One arginine, on a helix of ribosome-binding factor A from Syntrophobacterales, is met by both chains of an antibody Fv. The rest of the site spreads over helices and loops rich in charged side chains.

The target sequence: MGGQRTERVADLIQKEVAYIIQRKVRDPRLVGITITAVRMSRDLKRATVFYCDTLGRHERSDIDAAFAKARTFIRRELAERVYLRYLPDLSFVYDDSFDYGEKIDLLLRKIHGNG

The starting Fv: VH: QVQLVQSGAEVKKPGASVKVSCKASGYTITSYGISWVRQAPGQGLEWMGVIMRNGYTEYAQKLQGRVTMTTDTSTSTAYMELRSLRSDDTAVYYCARFTDNGLDVWGQGTTVTVSS VL: DIQMTQSPSSLSASVGDRVTITCRASEDVFGELSWYQQKPGKAPKLLIYATDNLETGVPSRFSGSGSGTDFTLTISSLQPEDFATYYCQQIWDLMTFGQGTKLEIK

Folding the sequences together gives this model.
Amino acid sequence: MGGQRTERVADLIQKEVAYIIQRKVRDPRLVGITITAVRMSRDLKRATVFYCDTLGRHERSDIDAAFAKARTFIRRELAERVYLRYLPDLSFVYDDSFDYGEKIDLLLRKIHGNG
Amino acid sequence: QVQLVQSGAEVKKPGASVKVSCKASGYTITSYGISWVRQAPGQGLEWMGVIMRNGYTEYAQKLQGRVTMTTDTSTSTAYMELRSLRSDDTAVYYCARFTDNGLDVWGQGTTVTVSS
Amino acid sequence: DIQMTQSPSSLSASVGDRVTITCRASEDVFGELSWYQQKPGKAPKLLIYATDNLETGVPSRFSGSGSGTDFTLTISSLQPEDFATYYCQQIWDLMTFGQGTKLEIK
Repeated sequence: MGGQRTERVADLIQKEVAYIIQRKVRDPRLVGITITAVRMSRDLKRATVFYCDTLGRHERSDIDAAFAKARTFIRRELAERVYLRYLPDLSFVYDDSFDYGEKIDLLLRKIHGNG
Repeated sequence: QVQLVQSGAEVKKPGASVKVSCKASGYTITSYGISWVRQAPGQGLEWMGVIMRNGYTEYAQKLQGRVTMTTDTSTSTAYMELRSLRSDDTAVYYCARFTDNGLDVWGQGTTVTVSS
Repeated sequence: DIQMTQSPSSLSASVGDRVTITCRASEDVFGELSWYQQKPGKAPKLLIYATDNLETGVPSRFSGSGSGTDFTLTISSLQPEDFATYYCQQIWDLMTFGQGTKLEIK
């Protein structure tokens, strides 16, 4: 039950935060940002929002600064759009899983070639 | 029709508290936020805070620690409580509905006078 | 907090004039700016939201523009009922009002 609830809440937060960033936030540094995942704390009071930058037009430090400036606005927009008992605090984190995925694929090739 | 109707005028002494009510009709109070704005005599508008539909609040930094905003869904009423009153808290206090379109519906205002 | 500074503080104009009021934010508010009209003894009335969107029922002689930190309210042909005090408000980070601009009959 707890795991299903946290997954449903994470899916809701992912959908709504993605919408807010795409449709409501006008900061050009957040154009082309994709929300890739959300992980909720067990108590549902914290949300880690993972993102990637599909356009690559801004430095990561500029994107992080843009999220810091937008956090209050995004959180308030989320409060307007979702009906949750607790509105979670949001942290925005770059999703580097593609980088590790390529690393793993390269390592797997080495293993198979030694095989 | 959408309306916000506020409680009546209050006279308070310094150090007391005041709690102003704002009753919503014509819509579901939990569908939108309620913001509170005050205006001292002869002065401009000063934002005090907002309470969103899930109980999330934001307060003006000047008022942190002295203000509490709540809602009672069973009576469709929002409340703003201001504690440790000072003479410079004398003002008209407004509630207003917060939407994507800003503060679109306003109450009639509640005069609070703090006299020493 | 984001400070909002309006110019001018007061303005005298005649019916039929084109009137421009400006609002400057201390930092970018990304278009999250509204304009309100207030007449003496009355609650404020929303005119424009999100920089340039006219609220339902507001006459088309009112318009808004701006970007970044600089915003403008324009009344294209002033009417007798437009003499009032005008406020800008940002809602990007918390909510803050400008100090107001009093528009008076000349």

All structures and outcomes here are model predictions, untested by experiment. Numbering runs sequentially along each chain, not by an antibody scheme. Binder residues are marked VH or VL; unmarked ones, like that arginine, Arg76, belong to the target. Each variant is built on and compared with the template, the best design so far.

Q: VH Met52 lies against Arg76, Ala79 and Glu80, VL Phe30 rests on Arg26 and Asp27, and the VL Ile91 backbone hydrogen-bonds to Arg76. What follows from VH M52G with VL F30T/I91S?

A: Predicted affinity decreases sharply, and the Fv cannot be placed reliably. All three side chains shrink, so lost packing is plausible, though no single swap can be blamed.

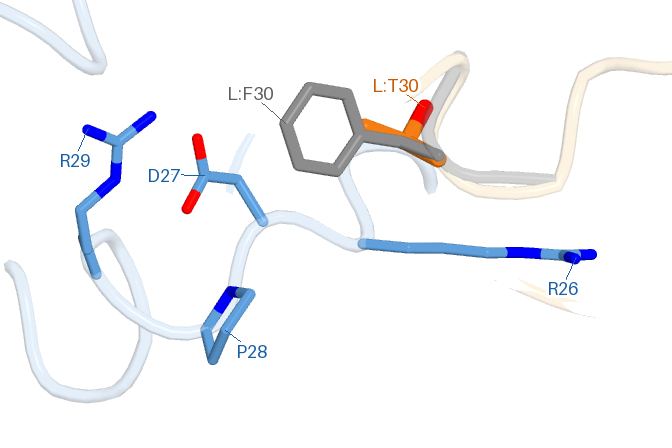
VL F30T, overlaid on the template's pose near Arg26 and Asp27, with the old side chain gray, the new orange and target residues blue. The close-ups each come from a single predicted structure, whose polar contacts are dashed; some don't hold up in repeat predictions, and the text doesn't count them.

Q: VH Arg53 touches Ala79 and Glu80, hydrogen-bonding to the latter's backbone, while VL Glu32 leans on Phe73. How does VH R53D with VL E32Q fare?

A: It underperforms badly in silico, with no dependable pose. An aspartate beside Glu80 may be repelled, but the swaps are not separated here.

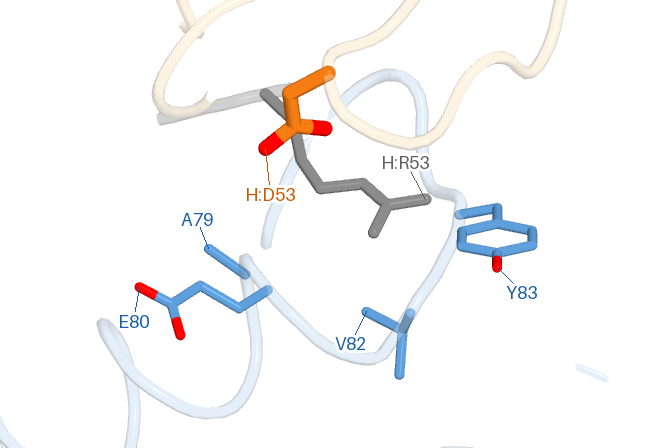
VH R53D beside Ala79, Glu80 and Tyr83.

Q: Suppose we combine VH M52R with VL D93V. The methionine covers Arg76, Ala79 and Glu80; the aspartate only grazes Thr72. What happens?

A: A large predicted loss results, and the binding geometry is uncertain. A new positive charge next to Arg76 is one likely cause.

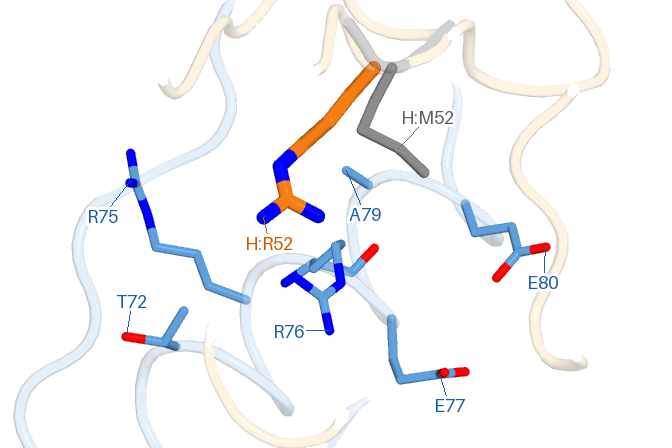
VH M52R, superimposed on the template's pose, with Arg76, Ala79 and Glu80.

Q: What about VL F30L/I91Y, replacing the ring on Arg26 and Asp27 and the isoleucine whose backbone meets Arg76?

A: Predicted affinity falls steeply, leaving the starting Fv as the template. No convincing complex emerges; perhaps tyrosine is too bulky so near Arg76.

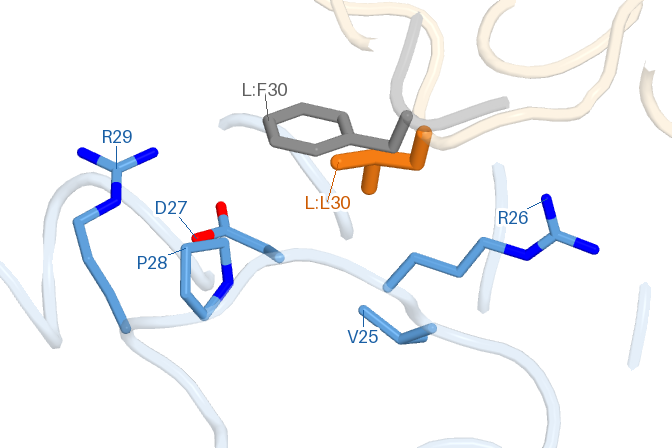
VL F30L, laid onto the template's pose, with Arg26 and Asp27.

Q: VL Glu32 contacts Phe73. VL Trp92 covers Lys69, Ala70 and Phe73 and hydrogen-bonds to the Lys69 backbone. What does VL E32Q/W92F do?

A: Predicted affinity increases, and this becomes the template. VL Phe92 gives up the hydrogen bond but keeps the packing, while VL Gln32 stays on Phe73 and bonds to the Lys24 backbone. Lys69 also gains a bond to the VL Asp28 backbone and contact with VL Phe30. An amide can donate a hydrogen bond where a carboxylate cannot, which may contribute, although the swaps share the credit.

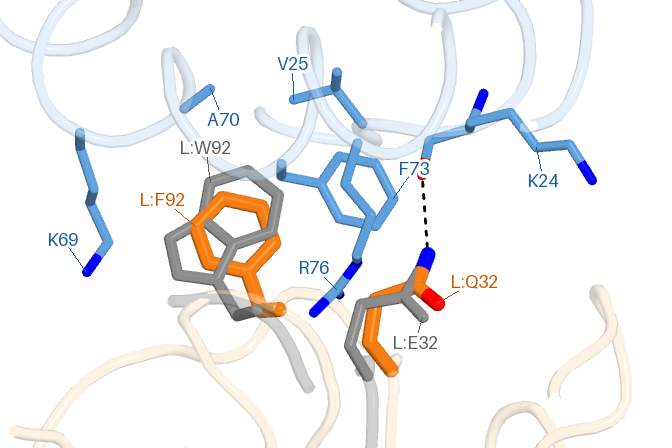
VL E32Q/W92F with Lys24, Lys69, Ala70 and Phe73.

Q: VH Glu58 and VH Phe98 both press against Arg76, the glutamate forming a salt bridge. Where does VH E58K/F98P lead?

A: To a large predicted loss and an unresolved pose. Lysine presumably turns attraction into repulsion, and proline removes an aromatic surface and may distort its loop.

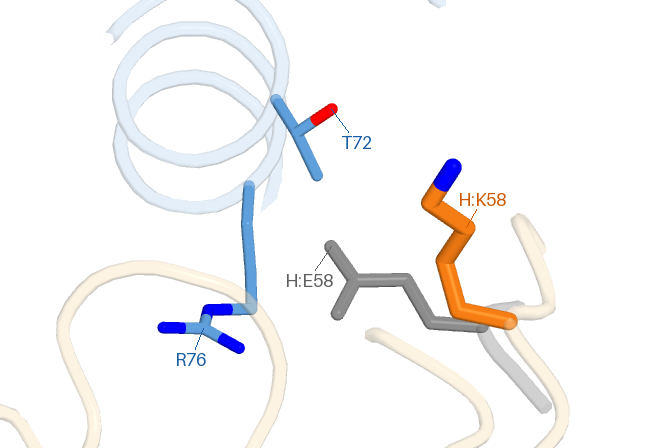
VH E58K, overlaid on the template's pose, with Thr72 and Arg76.

Q: VH Tyr56 spans Arg75, Arg76, Ala79 and Leu87, and VL Ile91 offers Arg76 its backbone. What do you expect from VH Y56E with VL I91S?

A: The variant falls far below the template in silico, without a trustworthy placement. Glutamate is probably a poor substitute for a ring lying on leucine and arginine stems.

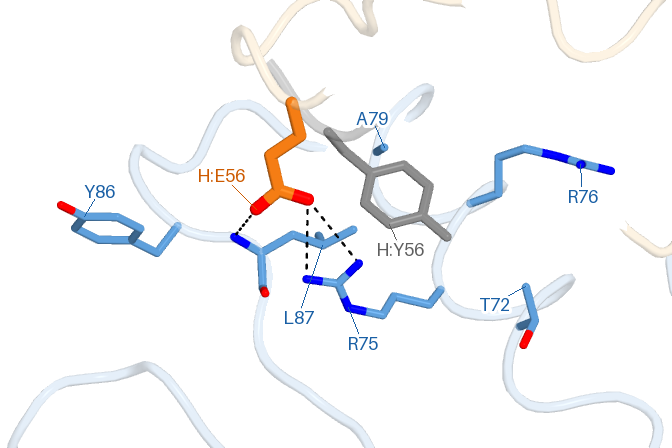
VH Y56E among Arg75, Arg76, Ala79 and Leu87.

Q: VH Leu103 has no consistent target contact, and the VL Leu94 backbone hydrogen-bonds to Arg76. How does VH L103M with VL L94I compare?

A: It outperforms the template in silico and replaces it. VH Met103 makes no steady contact either, and VL Ile94 merely brushes Thr72 and Arg76. However, VL Asp93 now hydrogen-bonds to Thr72 and, through its backbone, to Arg76, while VL Phe92 reaches Val25. The loop seems to settle differently, through either swap or both.

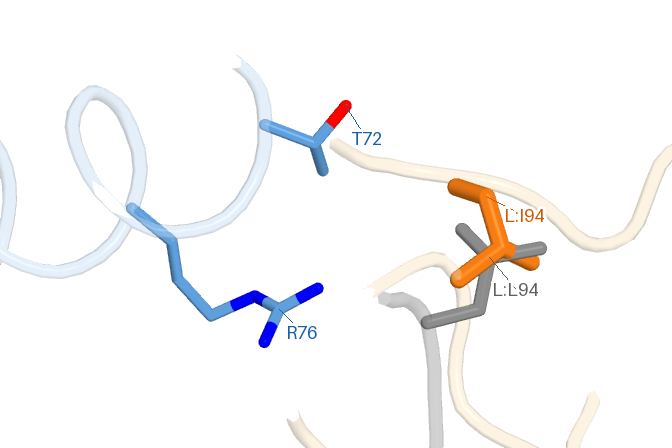
VL L94I near Thr72 and Arg76.

Q: Consider VH M52F/T99I with VL I91S. The methionine sits on Arg76, Ala79 and Glu80, the threonine skims Glu80, and the isoleucine's backbone bonds to Arg76. What changes?

A: Predicted affinity is about level, so the template stays. Each new residue keeps its predecessor's contacts. VH Asn101 gains a hydrogen bond to Glu77, but VH Arg53 releases Glu80 and VH Tyr56 leaves Arg76, changes that may cancel.

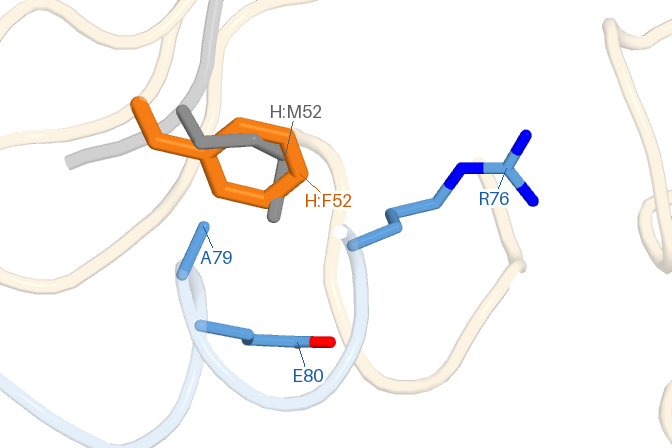
VH M52F against Arg76, Ala79 and Glu80.

Q: VH Arg53 touches Glu80 and bonds to its backbone, VH Phe98 flanks Arg76, and VL Ile94 brushes Thr72 and Arg76. What of VH R53K/F98L with VL I94T?

A: Predicted affinity decreases. VH Lys53 preserves the Glu80 contacts, but VH Leu98 loses its hold on Arg76, which VL Thr94 only grazes. The VL Asp93 hydrogen bonds and the contact of VL Phe92 with Val25 vanish. Despite a new bond from the VL Phe92 backbone, Arg76 appears less well enclosed.

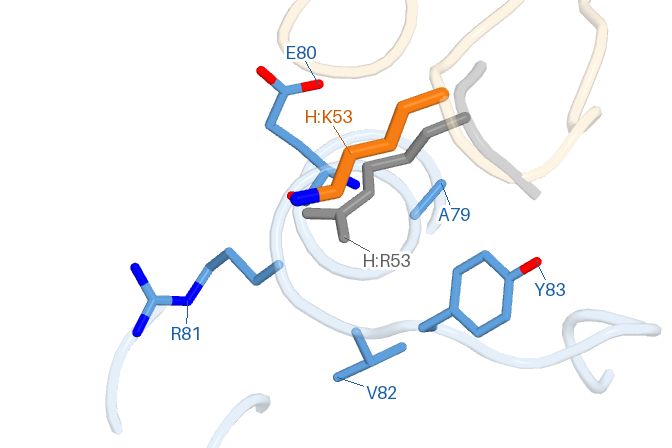
VH R53K with Glu80 and Tyr83.

Q: VH Arg53 holds Glu80; VH Tyr56 covers Arg75, Arg76, Ala79 and Leu87; VL Phe30 meets Arg26, Asp27, Pro28 and Lys69. What if we make VH R53N/Y56R with VL F30W?

A: The predicted loss is large, and no clear pose is found. Placing arginine beside Arg75 and Arg76 could be responsible, though the other swaps may also matter.

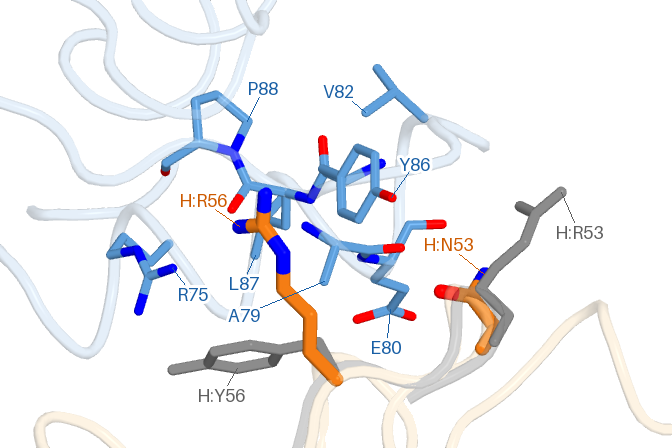
VH R53N/Y56R, superimposed on the template's pose, with Arg75, Glu80 and Leu87.

Q: VH Thr99 skims Glu80. VH Asp100 pairs with Lys24 and bonds through its backbone to Glu80, yet sits near the negative charges of Glu77 and Glu80. VL Asp93 bonds to Thr72 and Arg76. How does VH T99P/D100Y with VL D93E turn out?

A: It underperforms by a wide margin in silico. VH Pro99 still skims Glu80, and VH Tyr100 rests on Glu77 without the salt bridge or backbone bond. VL Glu93 keeps Arg76 but trades Thr72 for a salt bridge with Lys69. The lost bonds apparently outweigh any relief from repulsion.

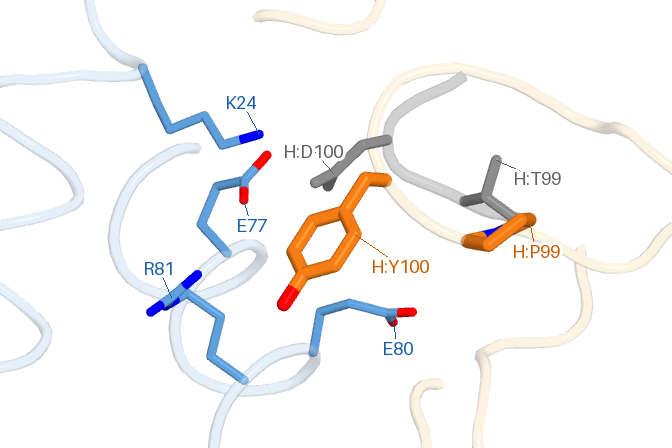
VH T99P/D100Y with Lys24, Glu77 and Glu80.

Q: Take VH E58Q with VL F30K, changing the salt-bridge partner of Arg76 and the ring on Arg26, Asp27, Pro28 and Lys69. Which way does it go?

A: Predicted affinity decreases greatly, and the Fv has no assured position. Glutamine cannot balance the charge of Arg76, and lysine may be repelled by Arg26 and Lys69; either could explain it.

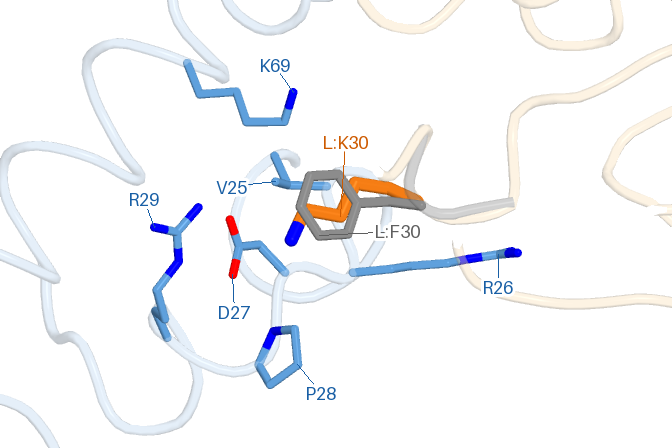
VL F30K, laid onto the template's pose, with Arg26, Asp27 and Lys69.

Q: VL F30N/G31Q/I91S replaces that same ring, a glycine with no lasting contact, and the isoleucine whose backbone bonds to Arg76. What is the result?

A: A predicted gain, and all three swaps enter the template. VL Asn30 hydrogen-bonds to the backbones of Lys24 and Arg26, and both it and VL Gln31 lie against Arg26. VL Ser91 keeps the Arg76 bond. These contacts seem to outweigh those lost: VL Gln32 with Lys24, VL Phe92 with Val25, and VH Tyr56 with Arg76. Exposed target backbone plausibly suits a small amide, though no variant isolates it.

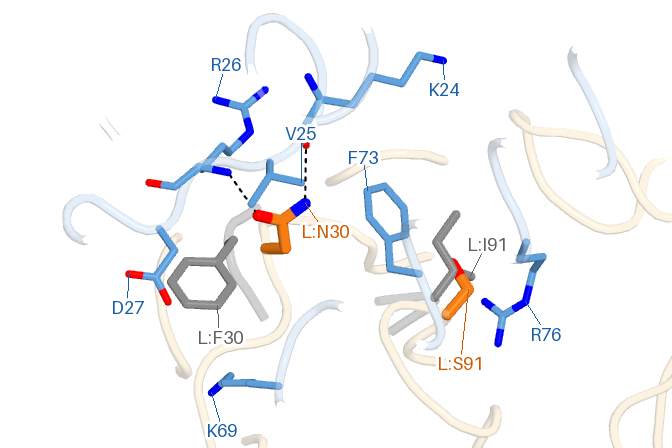
VL F30N/I91S with Lys24, Arg26 and Arg76.

Q: VH Thr99 hardly reaches Glu80, and VL Glu27 forms a salt bridge with Lys69. What comes of VH T99V with VL E27W?

A: The variant roughly ties in silico and is not kept. VH Val99 remains marginal, and VL Trp27 lies along Lys69, perhaps replacing charge attraction with packing. VH Asn101 gains a bond to Glu77, while VH Asp100 loses both its Lys24 bridge and its unfavorable closeness to Glu77.

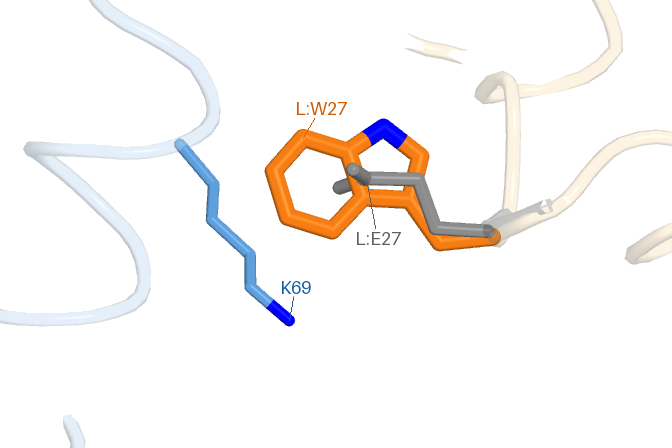
VL E27W beside Lys69.

Q: VL Ser91 and VL Asp93 both present backbone to Arg76, and the aspartate also bonds to Thr72. How does VL S91R/D93E do?

A: Predicted affinity drops markedly, so the template stands. VL Arg91 keeps its backbone bond and VH Tyr56 regains Arg76, but VL Glu93 abandons Thr72 and Arg76 for a salt bridge with Lys69. That exchange, or extra positive charge near Arg76, probably accounts for the loss.

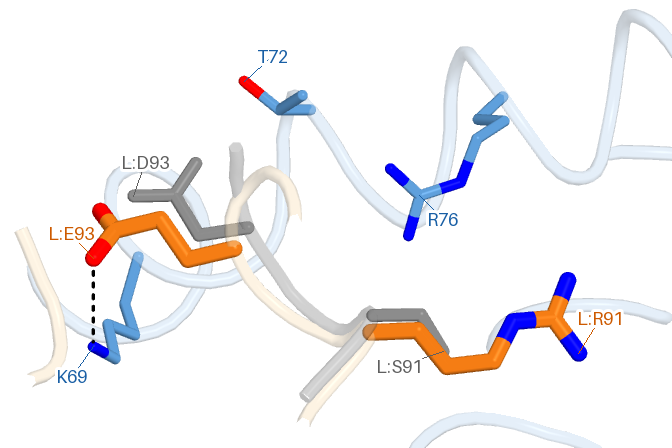
VL S91R/D93E with Lys69, Thr72 and Arg76.

The best design overall carries VH L103M and VL F30N/G31Q/E32Q/I91S/W92F/L94I. It far outperforms the starting Fv in silico, with a confidently modelled interface.

Its sequence: VH: QVQLVQSGAEVKKPGASVKVSCKASGYTITSYGISWVRQAPGQGLEWMGVIMRNGYTEYAQKLQGRVTMTTDTSTSTAYMELRSLRSDDTAVYYCARFTDNGMDVWGQGTTVTVSS VL: DIQMTQSPSSLSASVGDRVTITCRASEDVNQQLSWYQQKPGKAPKLLIYATDNLETGVPSRFSGSGSGTDFTLTISSLQPEDFATYYCQQSFDIMTFGQGTKLEIK

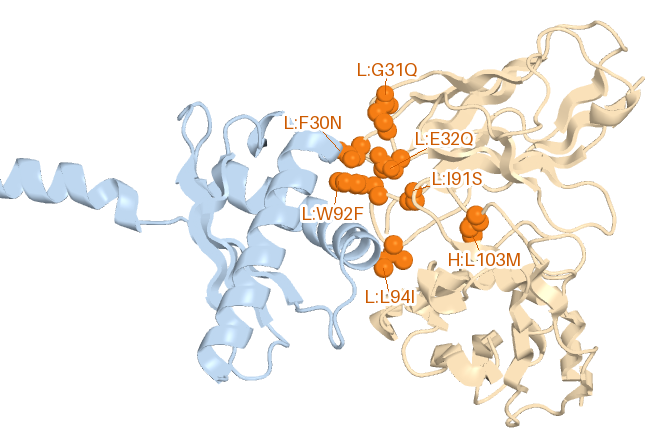
The final complex, with the target pale blue, the binder pale orange and side chains that differ from the start as orange spheres.

The predictions favor, above all, a binder that surrounds Arg76: an acid at VH 58, sizeable nonpolar side chains such as VH Met52, VH Phe98 and VL Met95, and backbone hydrogen bonds from VL 91 and VL 93. Serine is enough at VL 91, while aspartate at VL 93 also reaches Thr72. Around this core, they favor aromatic rings at VH 56 for Arg75 and Leu87 and at VL 92 for Lys69, Ala70 and Phe73. They also favor a long basic residue at VH 53 for the Glu80 backbone, aspartate at VH 100 for Lys24, and neutral amides at VL 30 to 32, facing Lys24, Arg26 and Phe73.

Because swaps come in groups, the warnings are inferences. Predicted losses accompany positive charge at VH 52, 56 or 58 and VL 30 or 91, acids at VH 53 or 56, removal of the acids at VH 58 or 100, proline at VH 98 or 99, and glutamate at VL 93.